Biochemist: Which surface does this 63-residue minibinder cover on its target, a transglutaminase-like cysteine peptidase from Thalassospira sp. FZY0004?

The target is MARPVITIFVRSIPTMLSVSEIDRLVRGCFVYVPDLEEYDVREDWRSHEGAVRAGEVFRGDCDDFALTVAVIAKQEGYAPDDIRLAYVVTETGGGHLVCLIGDQMIDNRMRGPVPDTFPRYQWGSSMSLARPGIWQEVI

The starting binder is QIRILKFFKKNRSNKDYLKFFKKHFKGKRAEKALEKFEKVLEKNPNITGSEALHIFFSILFSL

Predicted starting complex, target first:
Amino acid sequence: MARPVITIFVRSIPTMLSVSEIDRLVRGCFVYVPDLEEYDVREDWRSHEGAVRAGEVFRGDCDDFALTVAVIAKQEGYAPDDIRLAYVVTETGGGHLVCLIGDQMIDNRMRGPVPDTFPRYQWGSSMSLARPGIWQEVI
Amino acid sequence: QIRILKFFKKNRSNKDYLKFFKKHFKGKRAEKALEKFEKVLEKNPNITGSEALHIFFSILFSL
């Protein structure tokens, strides 16, 4: 349905997606599928920003989810210093990867963004997109 | 535990860095990053594990 011309005068530039909107966008396209190929877990990294922008479903694990969120946050204009990938140990002892945008954690195991102080994780190494590939222990 | 961090703690041949990234990084972004990374390796025959990790991730997120 058409809207009055008044809307045009209020907004002429697309707004950057919020952290919650990025989470909803990626989560809405994501289907969790653990690695079914072998007994041993393999670390595979694949970003799915194209599928997300196209509104298409993608299948993956926590690495795929976190990486896709990080790419989309960077594309949306979030400062590289604010976008981090972090390895954690979950409450069950499993290794897990999450994305941080500012103080918000985006995690495929949650239903939406949570404060990075909320989960019962043991924090390991992280990298920011300001220093890509430089992993430092979280203190 | 974290295979990528363990692998890049040691200095290896550029061929080994390339093989590892090809094995563990998939999709269109990774393919484009690998093309650019290979060109960097042609100009820099003996990089450290830390340099390899930093250079590859820098390319991956610059696309």
């Amino acid at each position: 349905m058409a809207r009055p011309v008044i809307t045009i005068f209020v907004r002429s530039i697309p707004t950057m997606l919020s952290v919650s909107e990025i989470d909803r966008l990626v989560r809405g396209c994501f289907v969790y599928v653990p690695d079914l190929e072998e007994y041993d877990v393999r670390e595979d990294w694949r970003s799915h920003e194209g599928a997300v922008r196209a509104g298409e479903v993608f299948r993956g694990d926590c690495d795929d989810f976190a990486l896709t969120v990080a790419v989309i946050a960077k594309q949306e204009g979030y400062a590289p210093d604010d976008i981090r990938l972090a390895y954690v140990v979950t409450e069950t002892g499993g290794g897990h990867l999450v994305c941080l945008i500012g103080d918000q954690m985006i995690d495929n195991r949650m239903r939406g963004p949570v404060p990075d102080t909320f989960p019962r994780y043991q924090w390991g190494s992280s990298m920011s997109l300001a220093r890509p590939g430089i992993w430092q222990e979280v203190i | 535990q974290i295979r990528i961090l363990k692998f890049f703690k040691k200095n290896r041949s550029n061929k080994d860095y390339l093989k590892f990234f090809k094995k563990h990084f998939k999709g269109k972004r990774a393919e484009k990053a690998l093309e650019k990374f290979e060109k960097v390796l042609e100009k820099n025959p003996n990089i450290t594990g830390s340099e390899a990790l930093h250079i590859f991730f820098s390319i991956l997120f610059s696309l």

Structural biologist: It covers two target loops, around Trp45 and Pro132, plus neighbouring strands and a helix bearing Leu67 and Val71. Every structure, gain, loss and tie we discuss is computed rather than measured.

Biochemist: The starting binder is our reference until something beats it. In its first helix, Ile4 touches and backbone-bonds to target Glu43, while Leu5 meets target Trp135. Does I4V+L5A impair binding?

Structural biologist: Yes, predicted binding is severely impaired. No reliable pose emerges, perhaps because the shorter side chains bury too little surface.

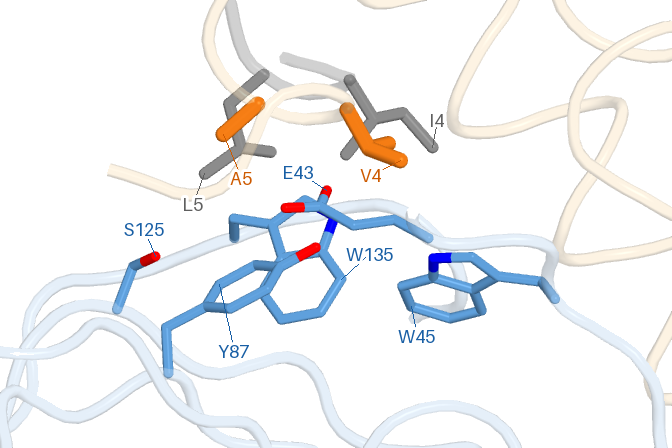
I4V+L5A near target Glu43 and Trp135, with old side chains gray, new ones orange and target residues blue. These views use one predicted model apiece and draw its polar contacts as dashes; a bond that most other predictions lack is treated as absent in the text.

Biochemist: In binder helix 4, Ser58 touches target Pro132. Phe61 nestles among target Leu67, Val71, Met127 and Leu129, its backbone bonding to Lys74. How's binding affected by S58Y+F61W?

Structural biologist: Very negatively, by prediction. The candidate has no convincing placement; either larger side chain might crowd the interface.

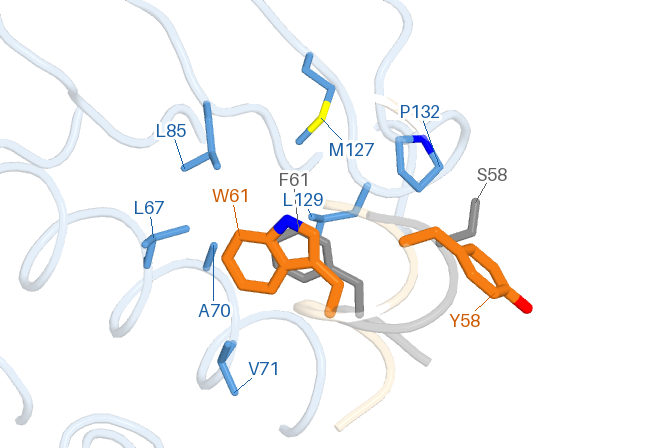
S58Y+F61W with target Leu67, Val71 and Pro132.

Biochemist: Binder loop residue Lys26 pairs backbones with target Trp45 and touches Arg46. Arg29, in helix 3, salt-bridges target Glu49 and touches Val71. If built, would K26A+R29K beat the reference?

Structural biologist: Probably not; it's expected to fall far short. Its pose is uncertain, so contacts can't tell us which mutation matters.

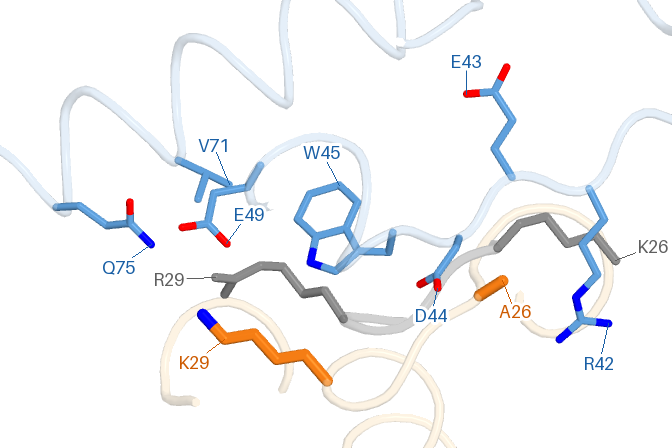
K26A+R29K with target Trp45, Glu49 and Val71.

Biochemist: What happens to affinity with F61L alone, in that hydrophobic pocket around target Leu67?

Structural biologist: Predicted affinity falls sharply, with no dependable pose. Leucine is hydrophobic too, so the pocket probably needs phenylalanine's size and flat shape.

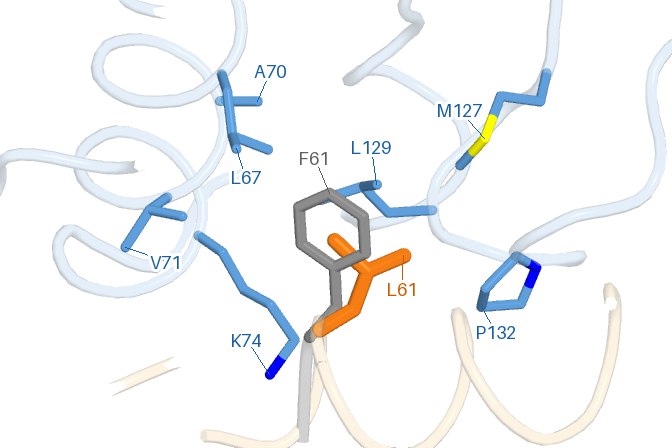
F61L overlaid on the reference pose, with target Leu67, Val71 and Met127.

Biochemist: In binder helix 4, Leu53 rests on target Gly133, and Ser58 on target Pro132. How would you characterise the impact of L53F+S58W on the bound state?

Structural biologist: The modelled bound state is greatly destabilised. Placement becomes unreliable, possibly because there's too much bulk against that target loop.

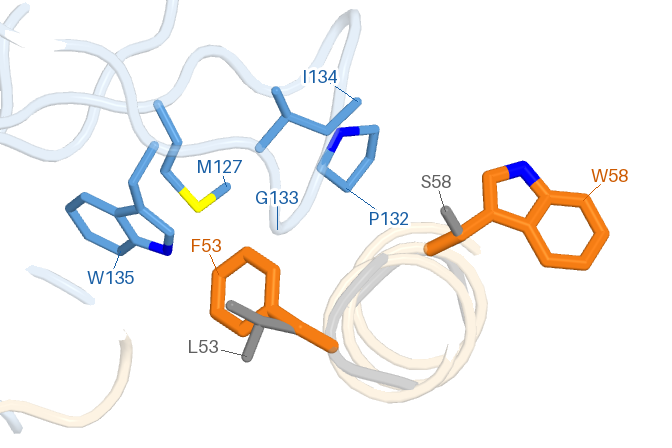
L53F+S58W overlaid on the reference pose, with target Pro132 and Gly133.

Biochemist: Near the binder's N-terminus, Ile2 touches target Tyr87, and Arg3 backbone-bonds to target Glu43. Does I2F+R3P impair binding?

Structural biologist: No, it improves predicted binding and becomes the reference. Phe2 contacts target Tyr87 and Gly95, Pro3 lies against target Glu43, and binder Ile4 now reaches Tyr87 too. Aromatic packing could help, as could proline stiffening the start of helix 1.

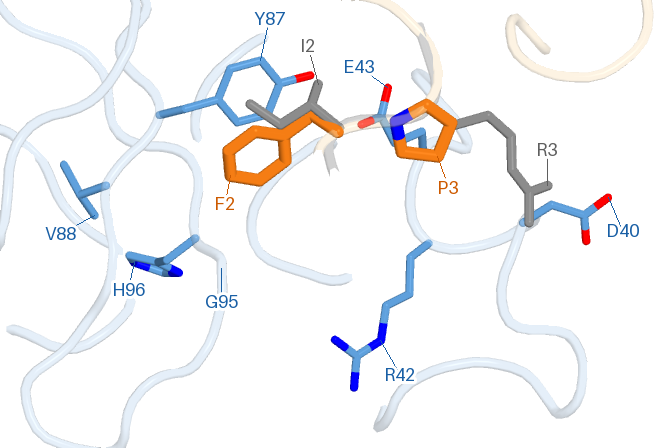
I2F+R3P with target Glu43, Tyr87 and Gly95.

Biochemist: So Ile4 contacts target Glu43 and Tyr87, while Leu53 now touches target Gly133 and Trp135. How's binding affected by I4M+L53M?

Structural biologist: Positively, in the predictions, making this the reference. Met4 trades target Glu43 for Trp45 and Trp135, keeping Tyr87; Met53 retains leucine's partners. Flexible methionine may fit better among those aromatics, though neither mutation is isolated.

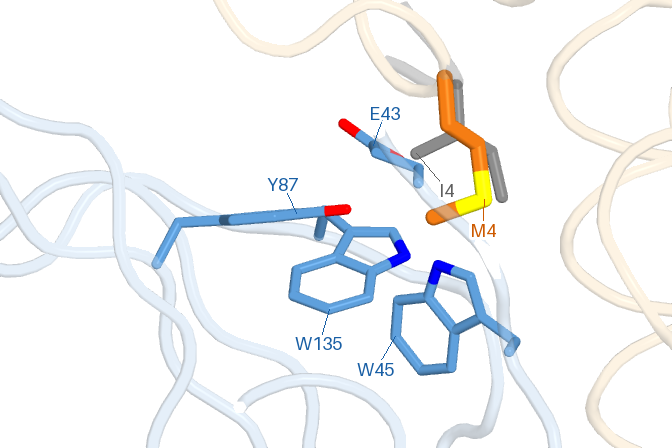
I4M with target Trp45, Tyr87 and Trp135.

Biochemist: Leu60, in binder helix 4, only grazes target Leu67. What happens to affinity with L60F?

Structural biologist: Computed affinity rises, and this candidate becomes the reference. Phe60 sits firmly against Leu67, apparently outweighing two lost contacts: Met4 with target Tyr87, and Ser58 with target Pro132.

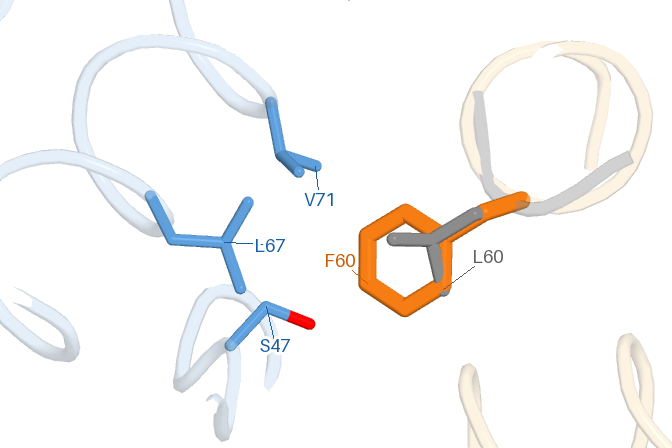
L60F with target Leu67 and Val71.

Biochemist: Lys23, in binder helix 2, just brushes target Asp44. What's the impact of K23N on the bound state?

Structural biologist: It's essentially unaltered in the model, so the reference stays. Asn23 finds no lasting partner, suggesting lysine contributes little there.

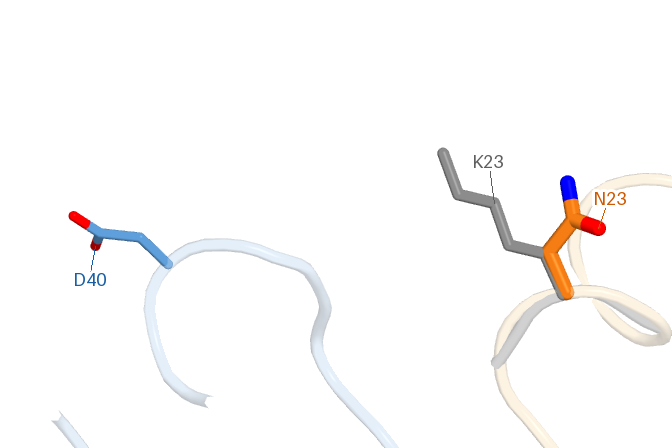
K23N with target Asp40.

Biochemist: Pro3 touches target Glu43, and Phe57, in helix 4, spans target Trp45, Met127, Pro132 and Gly133. Does P3K+F57N impair binding?

Structural biologist: Yes, predicted binding is badly impaired. Lys3 still meets Glu43, but Asn57 loses Trp45 and Met127, and binder Leu5 loses a contact with target Tyr87. Putting a small polar group in a hydrophobic site is a plausible cause, though losing proline may contribute.

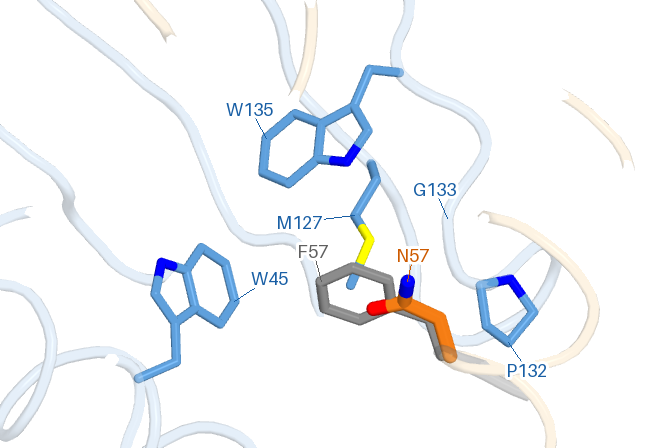
F57N with target Trp45, Met127 and Pro132.

Biochemist: Met53 lies against target Gly133 and Trp135, and Phe61 fills its pocket. Assuming M53L+F61R were built, would it beat the reference?

Structural biologist: Probably not; predictions put it far behind, without a credible pose. Earlier references tolerate Leu53, so I suspect the cost of burying arginine's charge.

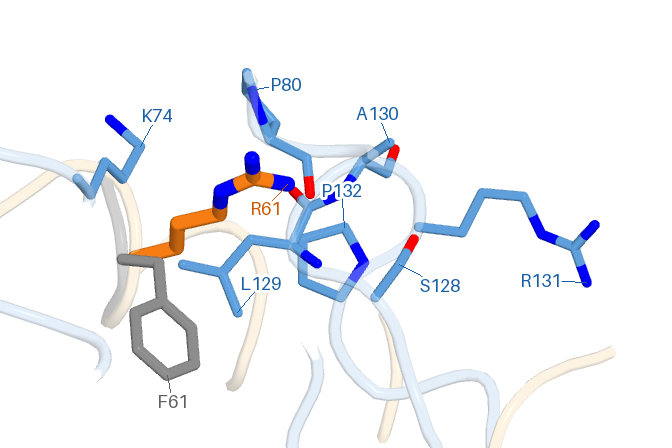
F61R overlaid on the reference pose, with target Lys74 and Leu129.

Biochemist: What happens to affinity when R29K+F61H changes both the salt-bridge partner of target Glu49 and the ring in that pocket?

Structural biologist: Predicted affinity falls steeply, leaving the pose unresolved. Histidine may be too small and polar, and lysine may not reproduce arginine's bonding geometry.

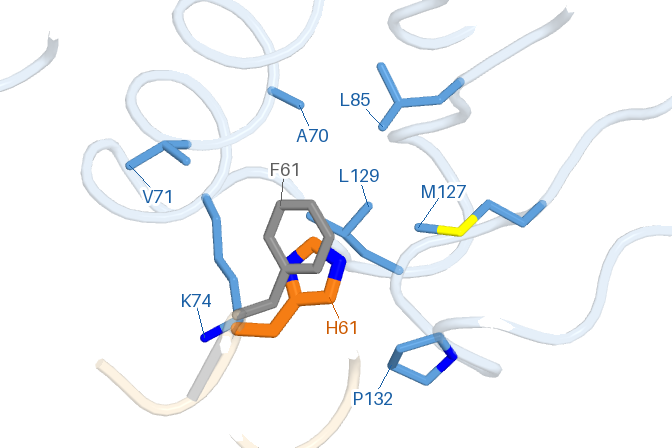
F61H overlaid on the reference pose, with target Val71, Met127 and Leu129.

Biochemist: Met4 touches target Trp45 and Trp135; Met53 touches target Gly133 and Trp135. How would you characterise the bound state with M4N+M53Y?

Structural biologist: Strongly destabilised, as modelled. Tyr53 keeps both partners and hydrogen-bonds to Trp135, but Asn4 only skims target Glu43. Binder Phe2 picks up both tryptophans, while Leu5 loses target Tyr87. The new contacts probably can't replace Met4's packing.

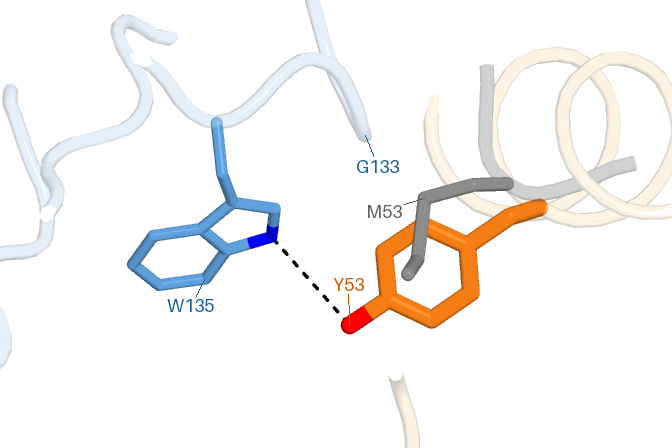
M53Y with target Gly133 and Trp135.

Biochemist: Binder loop residue Phe25 leans on target Trp45, and Phe61 occupies the pocket. Does F25H+F61W impair binding?

Structural biologist: Yes, heavily, by prediction, and no trustworthy pose remains. Both candidates carrying Trp61 fare poorly, suggesting it's oversized, but each has another mutation.

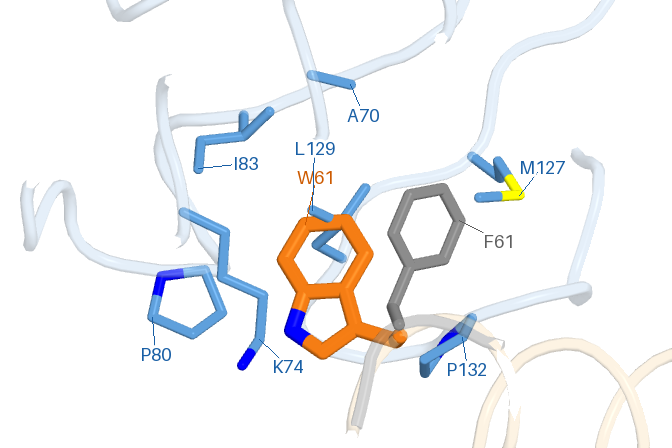
F61W overlaid on the reference pose, with target Lys74, Met127 and Leu129.

Biochemist: His54, in binder helix 4, hydrogen-bonds to the backbone of target Pro132 and touches Ile134. How's binding affected by H54L?

Structural biologist: Very negatively, in the model. Leu54 keeps the Ile134 contact, but its side chain cannot hydrogen-bond, so that bond likely matters.

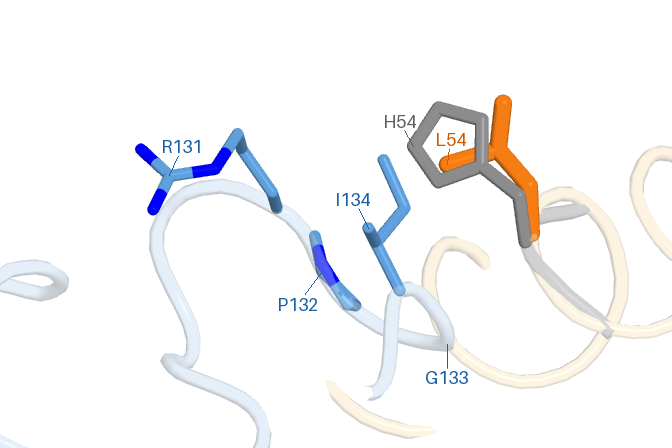
H54L with target Pro132 and Ile134.

Biochemist: Pro3 meets target Glu43, while binder loop residue Gly27 hardly reaches target Arg46. Would P3Y+G27D, if built, beat the reference?

Structural biologist: Probably not; it's predicted to fall short. Tyr3 keeps Glu43, and Asp27 contacts target Arg46 and Ser47, bonding to the latter's backbone. However, Lys26 loses target Arg46, and Phe57 loses target Trp45. Replacing glycine or proline may disturb the backbone's fit.

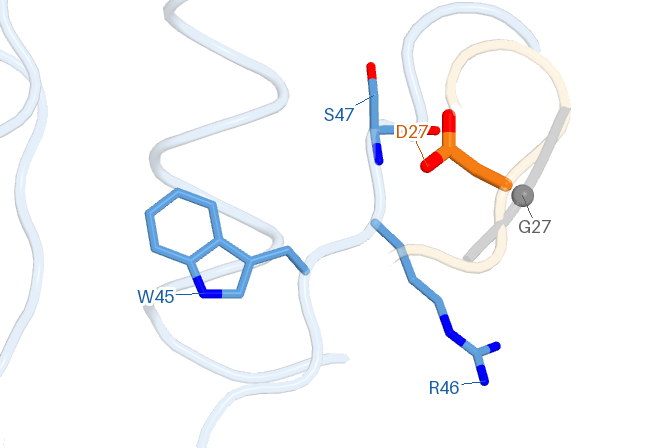
G27D with target Arg46 and Ser47.

Biochemist: Lys26 has that backbone pairing with target Trp45 and contact with Arg46. What happens to affinity with K26N?

Structural biologist: Predicted affinity holds about steady, and the reference stays. Asn26 keeps the pairing and exchanges Arg46 packing for a hydrogen bond to target Asp44, perhaps an even trade.

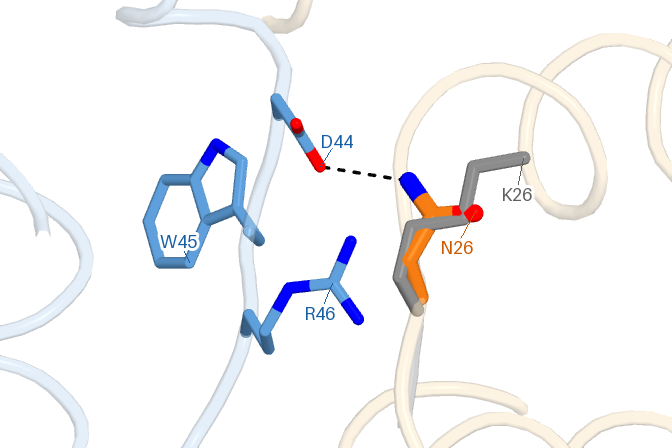
K26N with target Asp44, Trp45 and Arg46.

Biochemist: Binder Ser58 now scarcely reaches target Pro132. What does S58T do to the bound state?

Structural biologist: The computed bound state is practically unchanged, so serine stays. Thr58 does press against Pro132, but one extra methyl group seemingly adds little.

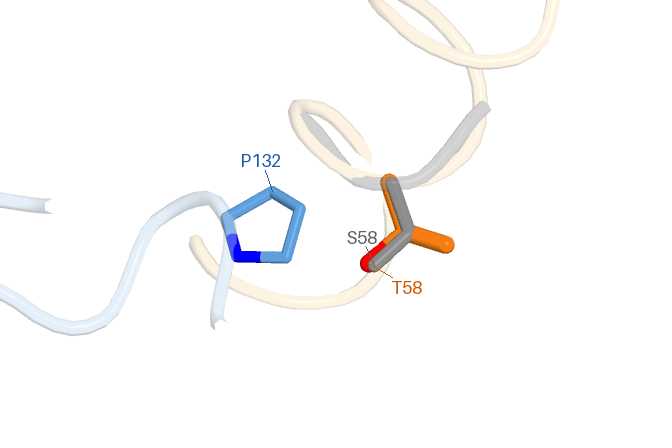
S58T with target Pro132.

Biochemist: Which design comes out best overall?

Structural biologist: The one carrying I2F+R3P+I4M+L53M+L60F. It's predicted to bind far better than the start, with a confidently modelled interface.

Its sequence is QFPMLKFFKKNRSNKDYLKFFKKHFKGKRAEKALEKFEKVLEKNPNITGSEAMHIFFSIFFSL

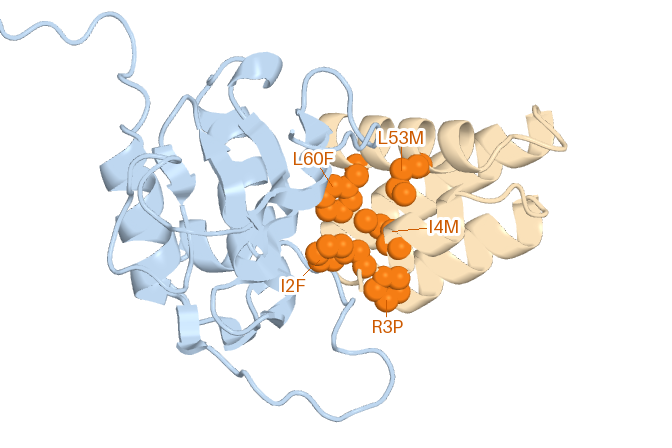
The whole final complex, target pale blue and binder pale orange, with side chains that differ from the start as orange spheres.

Biochemist: What does this target want from a binder, then?

Structural biologist: The predictions favor a hydrophobic face on helix 4: Phe61 in the pocket, Phe60 against target Leu67, and Phe57 reaching target Trp45 and Met127. Beside them, His54 supplies a hydrogen bond to the target's backbone. They also favor, as pairs, Met4 with Met53 around target Trp135, and Phe2 with Pro3 by target Tyr87 and Glu43.

The best design retains backbone bonds from His24 and Lys26 to target Trp45, Phe25 against that tryptophan, and Arg29's salt bridge to target Glu49. Binder positions 23 and 26 tolerate asparagine, and 58 tolerates threonine.

The predictions argue against replacing Phe61 or removing His54's bond. Less certainly, since those mutations come paired, they disfavor small or polar residues at 4 and 57 and bulky aromatics at 53 and 58.